The starting design is a 78-residue minibinder that lays two helices against its target, an AsmA family protein, of which the sequence here may be a single domain.

Target sequence: MNMTVGDLQFSFVGGKLTLKYASVSFNAGTFPNSLNGNLQVTPEDGVSLTSSEDDIKAAAKKKIQALIAEVPAKTTEV

Starting design: DSMIRSWQNALTRFERKARAEPELRALIVLGIRFVMRMLAVRIEEVGDRDPDRRARLIRAYRRARRLLRKVQRMVAAQ

Computed backbone of the complex, before any changes:
Amino acid sequence: MNMTVGDLQFSFVGGKLTLKYASVSFNAGTFPNSLNGNLQVTPEDGVSLTSSEDDIKAAAKKKIQALIAEVPAKTTEV
Amino acid sequence: DSMIRSWQNALTRFERKARAEPELRALIVLGIRFVMRMLAVRIEEVGDRDPDRRARLIRAYRRARRLLRKVQRMVAAQ
């Protein structure tokens, strides 16, 4: 899976500087079964100012896997 | 490019905060280093394929490095 870190957003909440989110774009799968997408990773996903790019990509991969596993077979409209 | 603009805006906010809130300077150093790491990876990824984009990334990296040195001097003067 190919992933690219994009936009970075920072927050100065509570007298602290934190990484609010990092945007990650991804390409998954092999022809003819491929998938493209975007998501954001946040401190709740374990990323911080001390994270490497590889750490951010690993957090994004885990989040993608969790999101896919939680998609109902029917519809996401509730 | 929205990503380069986003990272440049972050550097502007870091500079303003370092002047206004001395207690944040150590955290701001971490933030600048984080942005520099992301820039370094992106410069390597672009290579020679997109000279204009590479030049913009290098300028952002050099700006970040200058700001890092400036904030480190502010910390040393405390």
């Amino acid at each position: 899976m190919n992933m690219t870190v994009g936009d970075l957003q920072f927050s100065f909440v509570g007298g602290k500087l934190t990484l609010k989110y990092a945007s990650v774009s991804f390409n998954a799968g092999t022809f003819p079964n491929s998938l493209n997408g975007n998501l954001q990773v946040t401190p709740e996903d374990g990323v911080s100012l001390t994270s490497s790019e590889d750490d951010i990509k690993a957090a994004a991969k885990k989040k993608i896997q969790a999101l896919i596993a939680e998609v109902p077979a029917k519809t996401t409209e509730v | 490019d929205s990503m380069i603009r986003s990272w440049q805006n972050a550097l502007t906010r870091f500079e303003r905060k370092a002047r206004a809130e001395p207690e944040l300077r150590a955290l701001i150093v971490l933030g600048i280093r984080f942005v520099m790491r992301m820039l370094a990876v992106r410069i390597e990824e672009v290579g020679d394929r997109d000279p204009d984009r590479r030049a913009r990334l290098i300028r952002a990296y050099r700006r970040a490095r200058r700001l890092l040195r400036k904030v480190q001097r502010m910390v040393a003067a405390q």

Every structure and every verdict on binding below comes from computation, not from experiment.

The binder's first helix follows a target strand, with M3, S6, W7 and A10 along target G6, L8 and F10, and R13, F14 and K17 around target F12. On the second helix, F34, V35 and M38 cover a hydrophobic patch formed by target L8, F10, L19, L49 and I56, while R37 and R42 hydrogen-bond to the target's backbone. Each mutant is made from the parent sequence, meaning the best binder so far, and is compared with it.

What happens when V41→G removes a side chain from the binder's second helix?

Prediction: The mutant scores above the parent sequence, and the edit is kept. Valine rested against target E53, which glycine hardly reaches. Binder M38 gains a contact with target V5, while binder S6 loses its hydrogen bond to the backbone of target L8. Glycine usually costs helix stability, but clearing a nonpolar branch away from a charged residue may let this helix settle more comfortably.

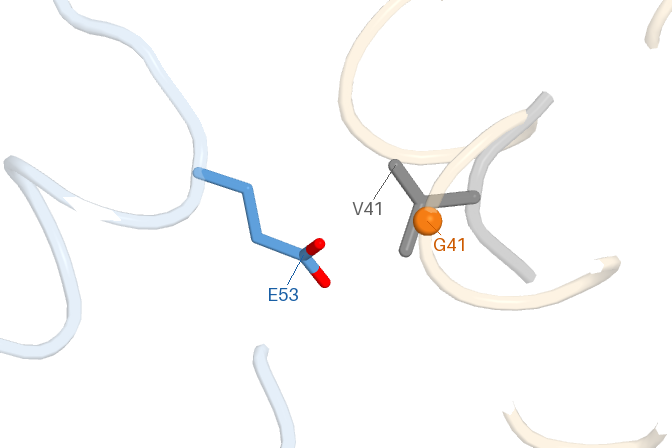
V41→G beside target E53, with the old side chain in gray, the new one in orange and target residues in blue. These views use one predicted model apiece and draw its polar contacts as dashes; a bond that most other predictions lack is treated as absent in the text.

How does the binder respond to L24→A, also on the second helix?

Prediction: It scores below the parent sequence, so leucine stays. Leucine spans target loop residues F12, G15 and K16, whereas alanine reaches only F12, and that lost coverage is a likely cause. Farther away, binder E45 loses a salt bridge to target K57, though it also escapes the like charge of target E53.

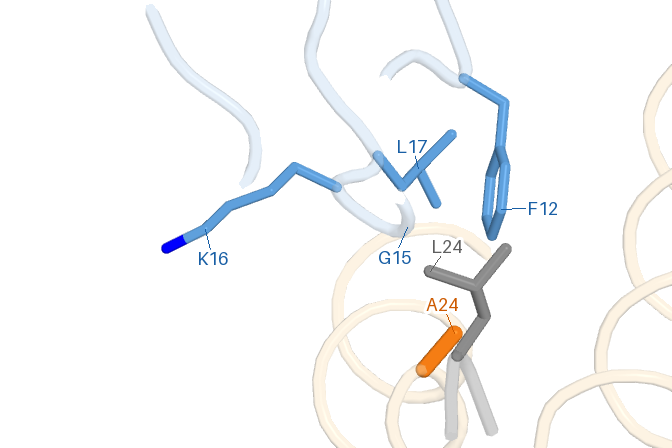
L24→A with target F12, G15, K16 and L17.

What comes of making R5→A/W7→Y/R42→N together?

Prediction: This combination scores above the parent sequence, and all three edits carry forward. Binder position 5 has no lasting target contact in either form. Tyrosine keeps tryptophan's hydrogen bond to the backbone of target G6, and its packing shifts from target V5, G6 and L8 to G6, D7 and L8. Asparagine keeps arginine's bond to the backbone of target V5 but leaves target T4, which now hydrogen-bonds to binder E45. Binder M3 adds a backbone hydrogen bond to target D7. No single edit can be given the credit.

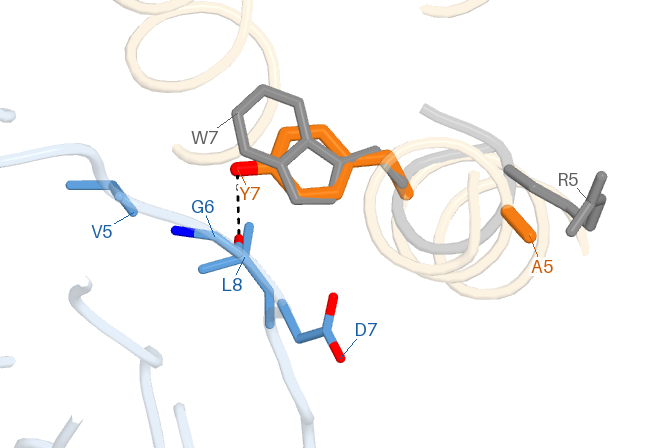
W7→Y and R5→A, shown with target V5, G6, D7 and L8.

What does M38→W do in the middle of the hydrophobic patch?

Prediction: The score falls far below that of the parent sequence, and methionine is retained. It fits among target V5, L8, E53 and I56, while the tryptophan mutant cannot be placed reliably on the target. A rigid double ring is probably too bulky for a space that a flexible chain can fill.

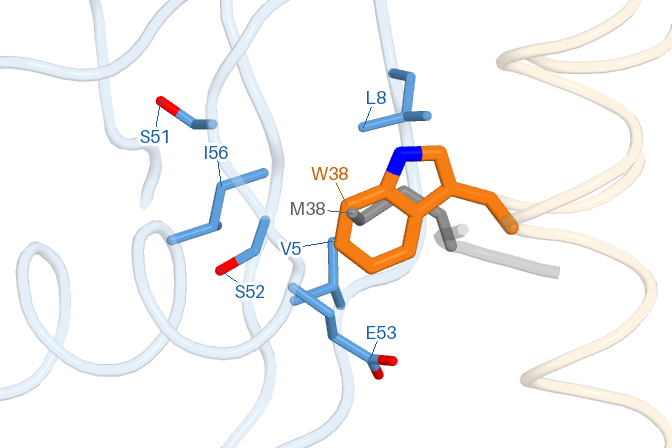
M38→W among target V5, L8, E53 and I56.

Where does Y7→A, which takes a ring off the first helix, leave the design?

Prediction: It scores above the parent sequence and takes its place. Tyrosine lay against target G6, D7 and L8 and bonded to the G6 backbone, and alanine makes no steady contact at all. Its neighbours adjust: binder M3 and S6 both now touch target L8, and S6 hydrogen-bonds to target D7 as M3 gives up its backbone bond there. The small residue may allow the helix to lie better along the strand, and alanine also favors helical structure.

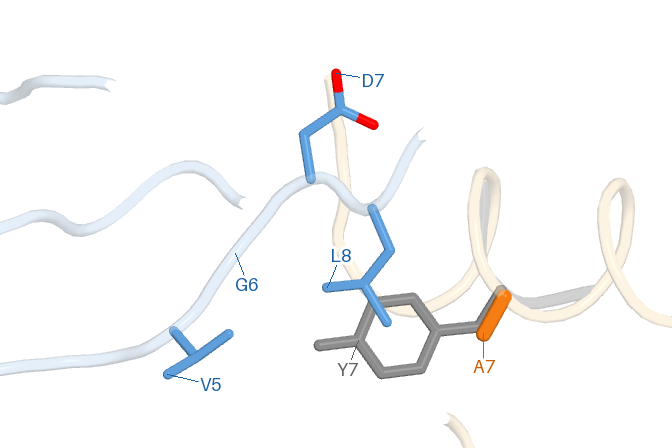
Y7→A next to target V5, G6, D7 and L8.

How does F34→M, an exchange of one hydrophobic residue for another, turn out?

Prediction: The mutant scores far below the parent sequence and is dropped. Phenylalanine touches target L8, F10, L19, L49 and I56, and with methionine no dependable arrangement of the complex emerges. Hydrophobicity alone seems insufficient here, with the broad, flat ring probably supplying the needed shape.

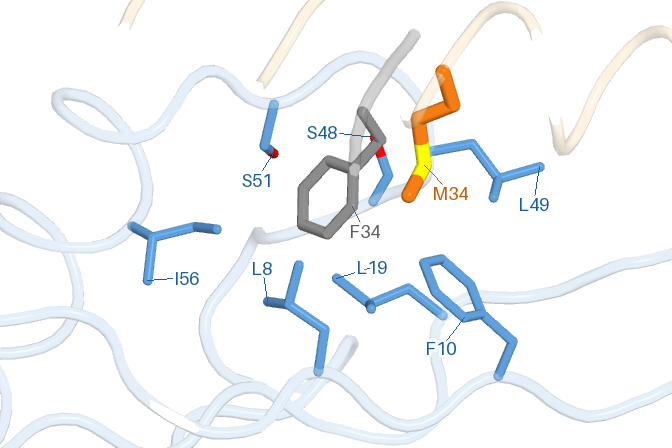
F34→M amid target L8, F10, L19, L49 and I56.

What is the effect of M3→N/R13→Y/L24→F, spread over both helices?

Prediction: Together they score far below the parent sequence, and none is kept. Asparagine stays on target G6 and gains a backbone bond to target D7, but loses methionine's contact with target L8. Tyrosine still meets target F12, without arginine's bond to the backbone of target F10. Phenylalanine keeps target F12 and trades target K16 for G15. Binder S2 gains a bond to target D7, binder S6 loses its D7 bond and its packing against target L8, and binder F14 leaves target F12. The blame cannot be assigned to one edit.

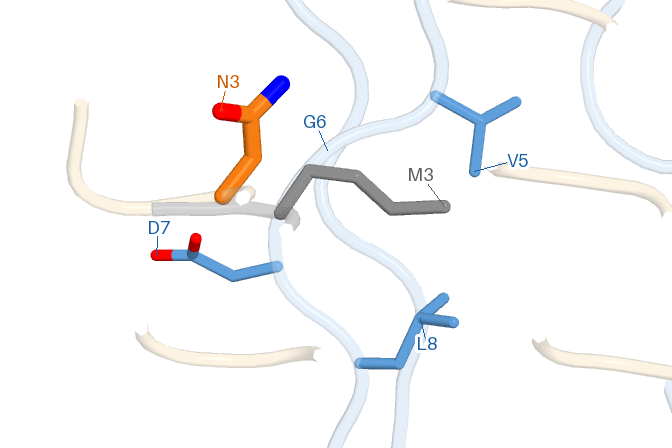
M3→N alongside target V5, G6, D7 and L8.

What follows when G31→A adds a methyl group to the second helix?

Prediction: The score is about level with the parent sequence, which stands. Glycine only grazes target L17 and L49, whereas alanine sits against both, and binder L27 and I28 also come onto target L17. The contacts do not explain why this extra packing brings no gain.

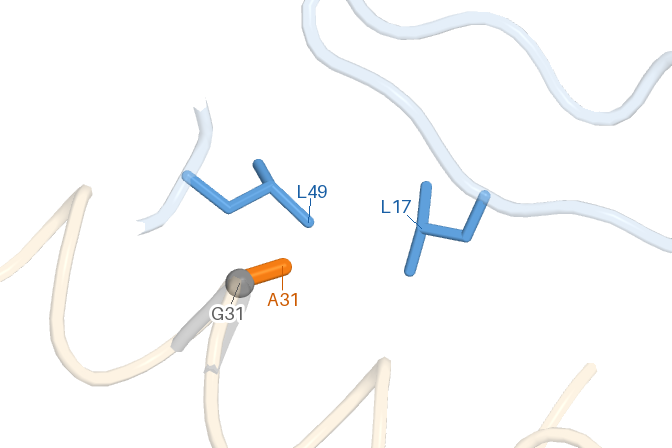
G31→A with target L17 and L49.

How does F34→Y fare, keeping the ring and adding a hydroxyl?

Prediction: It scores far below the parent sequence, so phenylalanine remains. Tyrosine holds on to target L8, F10 and L19 but loses L49 and I56. Binder L30 also parts from target L49, and binder S6 loses its bond to target D7 and its packing against target L8. A hydroxyl is costly to bury among nonpolar side chains, and it may push the helix off that side of the patch.

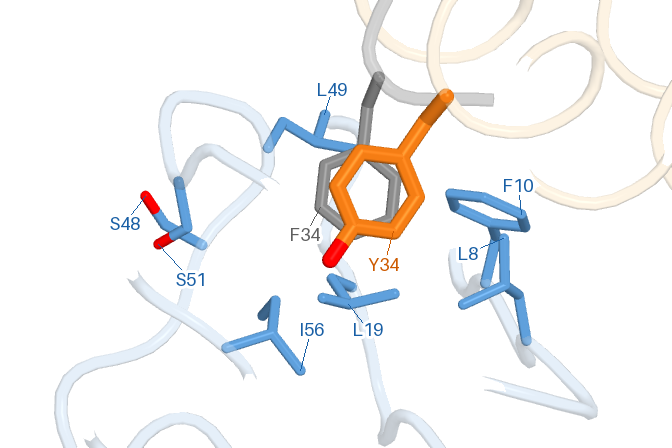
F34→Y amid target L8, F10, L19, L49 and I56.

What does trimming a second-helix side chain with I28→A do?

Prediction: This mutant scores about the same as the parent sequence and is not adopted. Isoleucine only brushes target F12 and L17, and alanine brushes L17 alone. Binder L27 gains target L17 while binder L24 loses target F12. Position 28 appears peripheral, with little packing to give up.

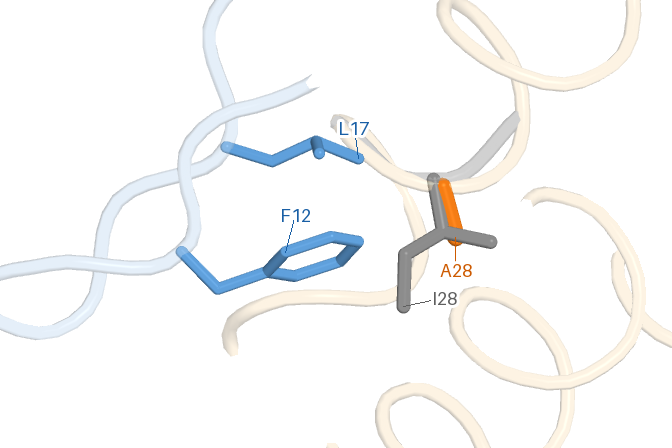
I28→A near target F12 and L17.

What happens when V35→K places a lysine on the second helix?

Prediction: The design scores far below the parent sequence, and valine stays. Valine rests on the ring of target F10, while the lysine mutant finds no trustworthy position on the target. The likely difficulty is a long, charged side chain in a compact nonpolar site, where it would have to shed water.

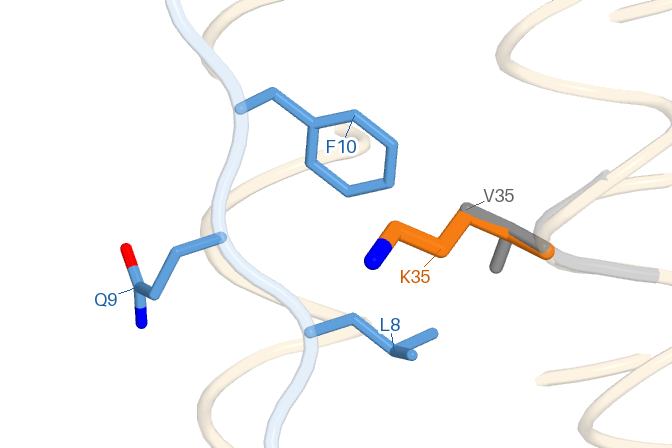
V35→K laid onto the parent sequence's pose, with target L8, Q9 and F10.

How does S2→Y, in the loop at the binder's amino terminus, affect the score?

Prediction: It scores neither clearly above nor clearly below the parent sequence, which is retained. Serine and tyrosine both make only glancing contact with target D7, so the ring probably has nothing to settle against.

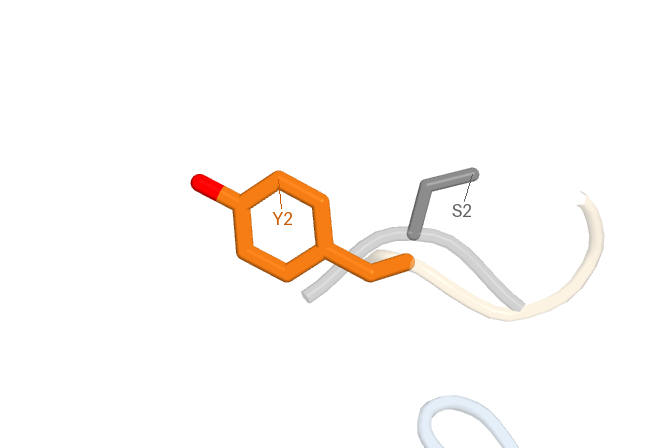
S2→Y, with no target residue near enough to be drawn.

What about M3→F, at the start of the first helix?

Prediction: Mutant and parent sequence score about alike, and methionine stays. Phenylalanine covers target G6 and L8 as methionine does, and adds a backbone hydrogen bond to target D7. Binder S2 also bonds to target D7, while binder S6 loses its own bond there and its packing against target L8. These gains and losses may simply cancel.

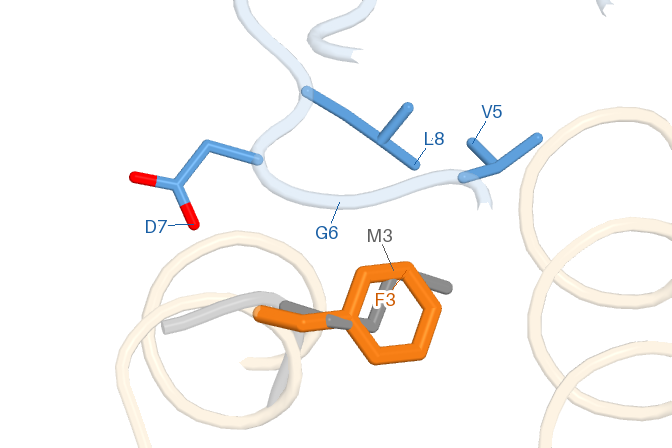
M3→F alongside target V5, G6, D7 and L8.

What results from N42→Y, farther along the second helix?

Prediction: The mutant scores below the parent sequence and is set aside. Asparagine hydrogen-bonds to the backbone of target V5, as arginine did before it. Tyrosine leans on target T4 instead, which suggests that packing here does not repay the loss of a polar link to the strand.

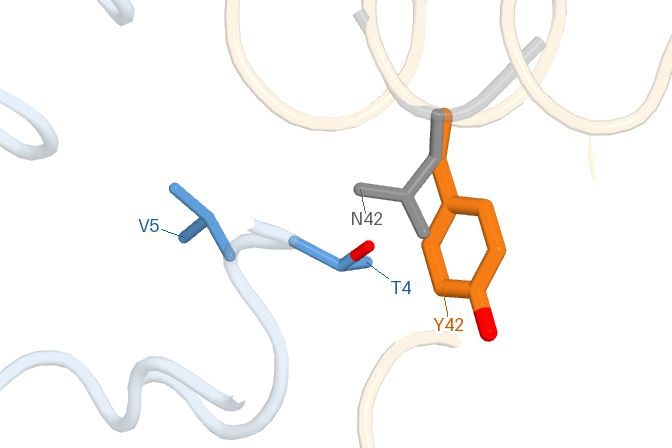
N42→Y beside target T4 and V5.

How does the shorter, branched side chain of L27→V compare?

Prediction: It scores on a par with the parent sequence, so nothing changes. On the second helix, leucine touches target K16, whereas valine touches target L17, and binder I28 picks up target F12. One modest contact seems to substitute for another.

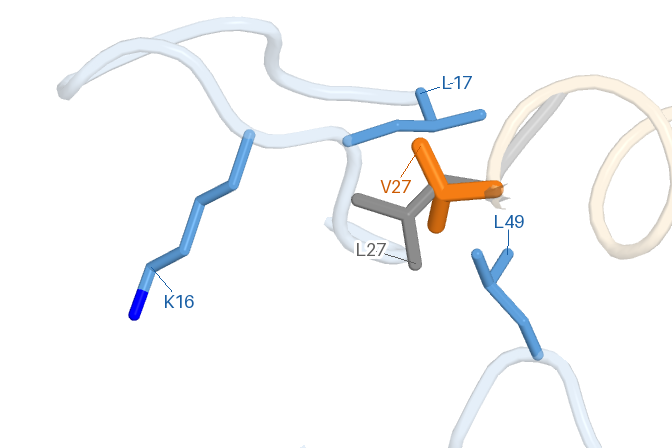
L27→V with target K16, L17 and L49.

What happens when R13→V takes a charge off the first helix?

Prediction: The score stays close to that of the parent sequence, which keeps its arginine. Valine preserves the contact with target F12 but cannot make the hydrogen bond to the backbone of target F10. That bond appears dispensable, so its loss alone is unlikely to explain the result of M3→N/R13→Y/L24→F.

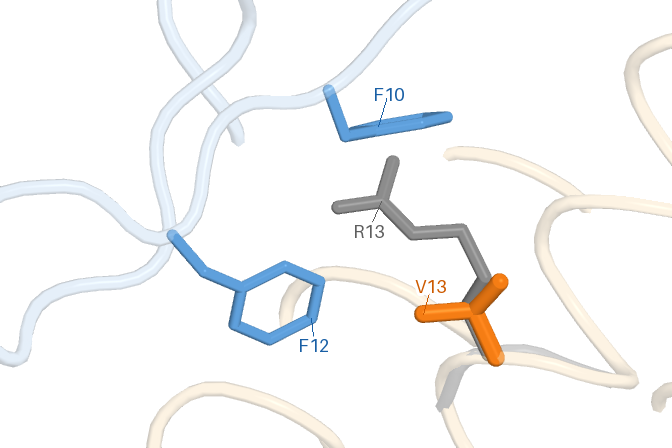
R13→V next to target F10 and F12.

What does an aromatic ring do on the second helix in L27→F?

Prediction: The mutant scores roughly even with the parent sequence and is not carried forward. Phenylalanine keeps leucine's contact with target K16 and adds target L17, while binder L24 gains target G15 and binder I28 gains target F12. With both a smaller and a larger residue tolerated, size seems to matter little at position 27.

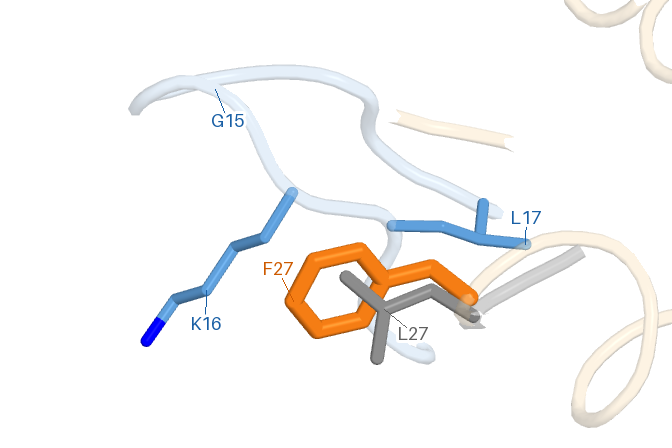
L27→F with target G15, K16 and L17.

How does F14→I, from aromatic to aliphatic on the first helix, come out?

Prediction: It scores far below the parent sequence, and phenylalanine is kept. The ring bridges target F10, F12 and L17, but isoleucine reaches only L17. Binder L24 gains target G15, yet binder L30 loses target L49, and binder S6 loses its bond to target D7 and its packing against target L8. Breaking up the aromatic cluster probably disturbs the seating of both helices.

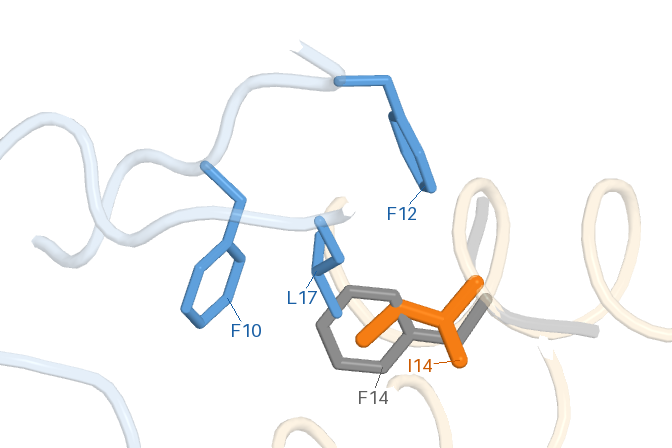
F14→I among target F10, F12 and L17.

The best design overall is the one produced by Y7→A. It differs from the starting design by R5→A/W7→A/V41→G/R42→N, scores far above it, and has a confidently predicted interface.

Final design: DSMIASAQNALTRFERKARAEPELRALIVLGIRFVMRMLAGNIEEVGDRDPDRRARLIRAYRRARRLLRKVQRMVAAQ

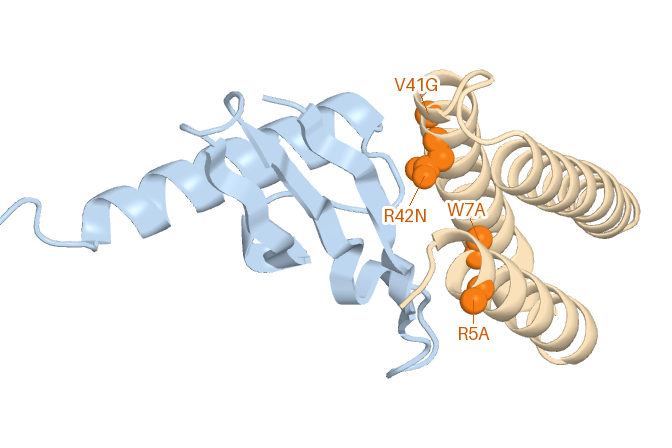
The whole final complex, with the target in pale blue, the binder in pale orange and side chains that differ from the start as orange spheres.

For this target, the predictions favor a closely fitted hydrophobic core. On the binder, that means phenylalanine at 34 for the patch between target L8, F10, L19, L49 and I56, and phenylalanine at 14 for target F10, F12 and L17. It also means a compact nonpolar residue such as valine at 35 and a flexible methionine at 38. Around this core, they favor leucine over alanine at 24, small residues at 7 and 41, and a side chain at 42 that can hydrogen-bond to the backbone of target V5. Binder R37 bonds to the backbone of target L49 and S51 in both the starting and final designs, though no mutant tests it.

Binder positions 2, 3, 13, 27, 28 and 31 accept the single edits tried with little predicted change, so added contacts there need not mean a better design. The changes to avoid are those that upset the core: removing the ring at 14 or 34, adding a hydroxyl at 34, placing lysine's charge at 35, or crowding 38 with tryptophan.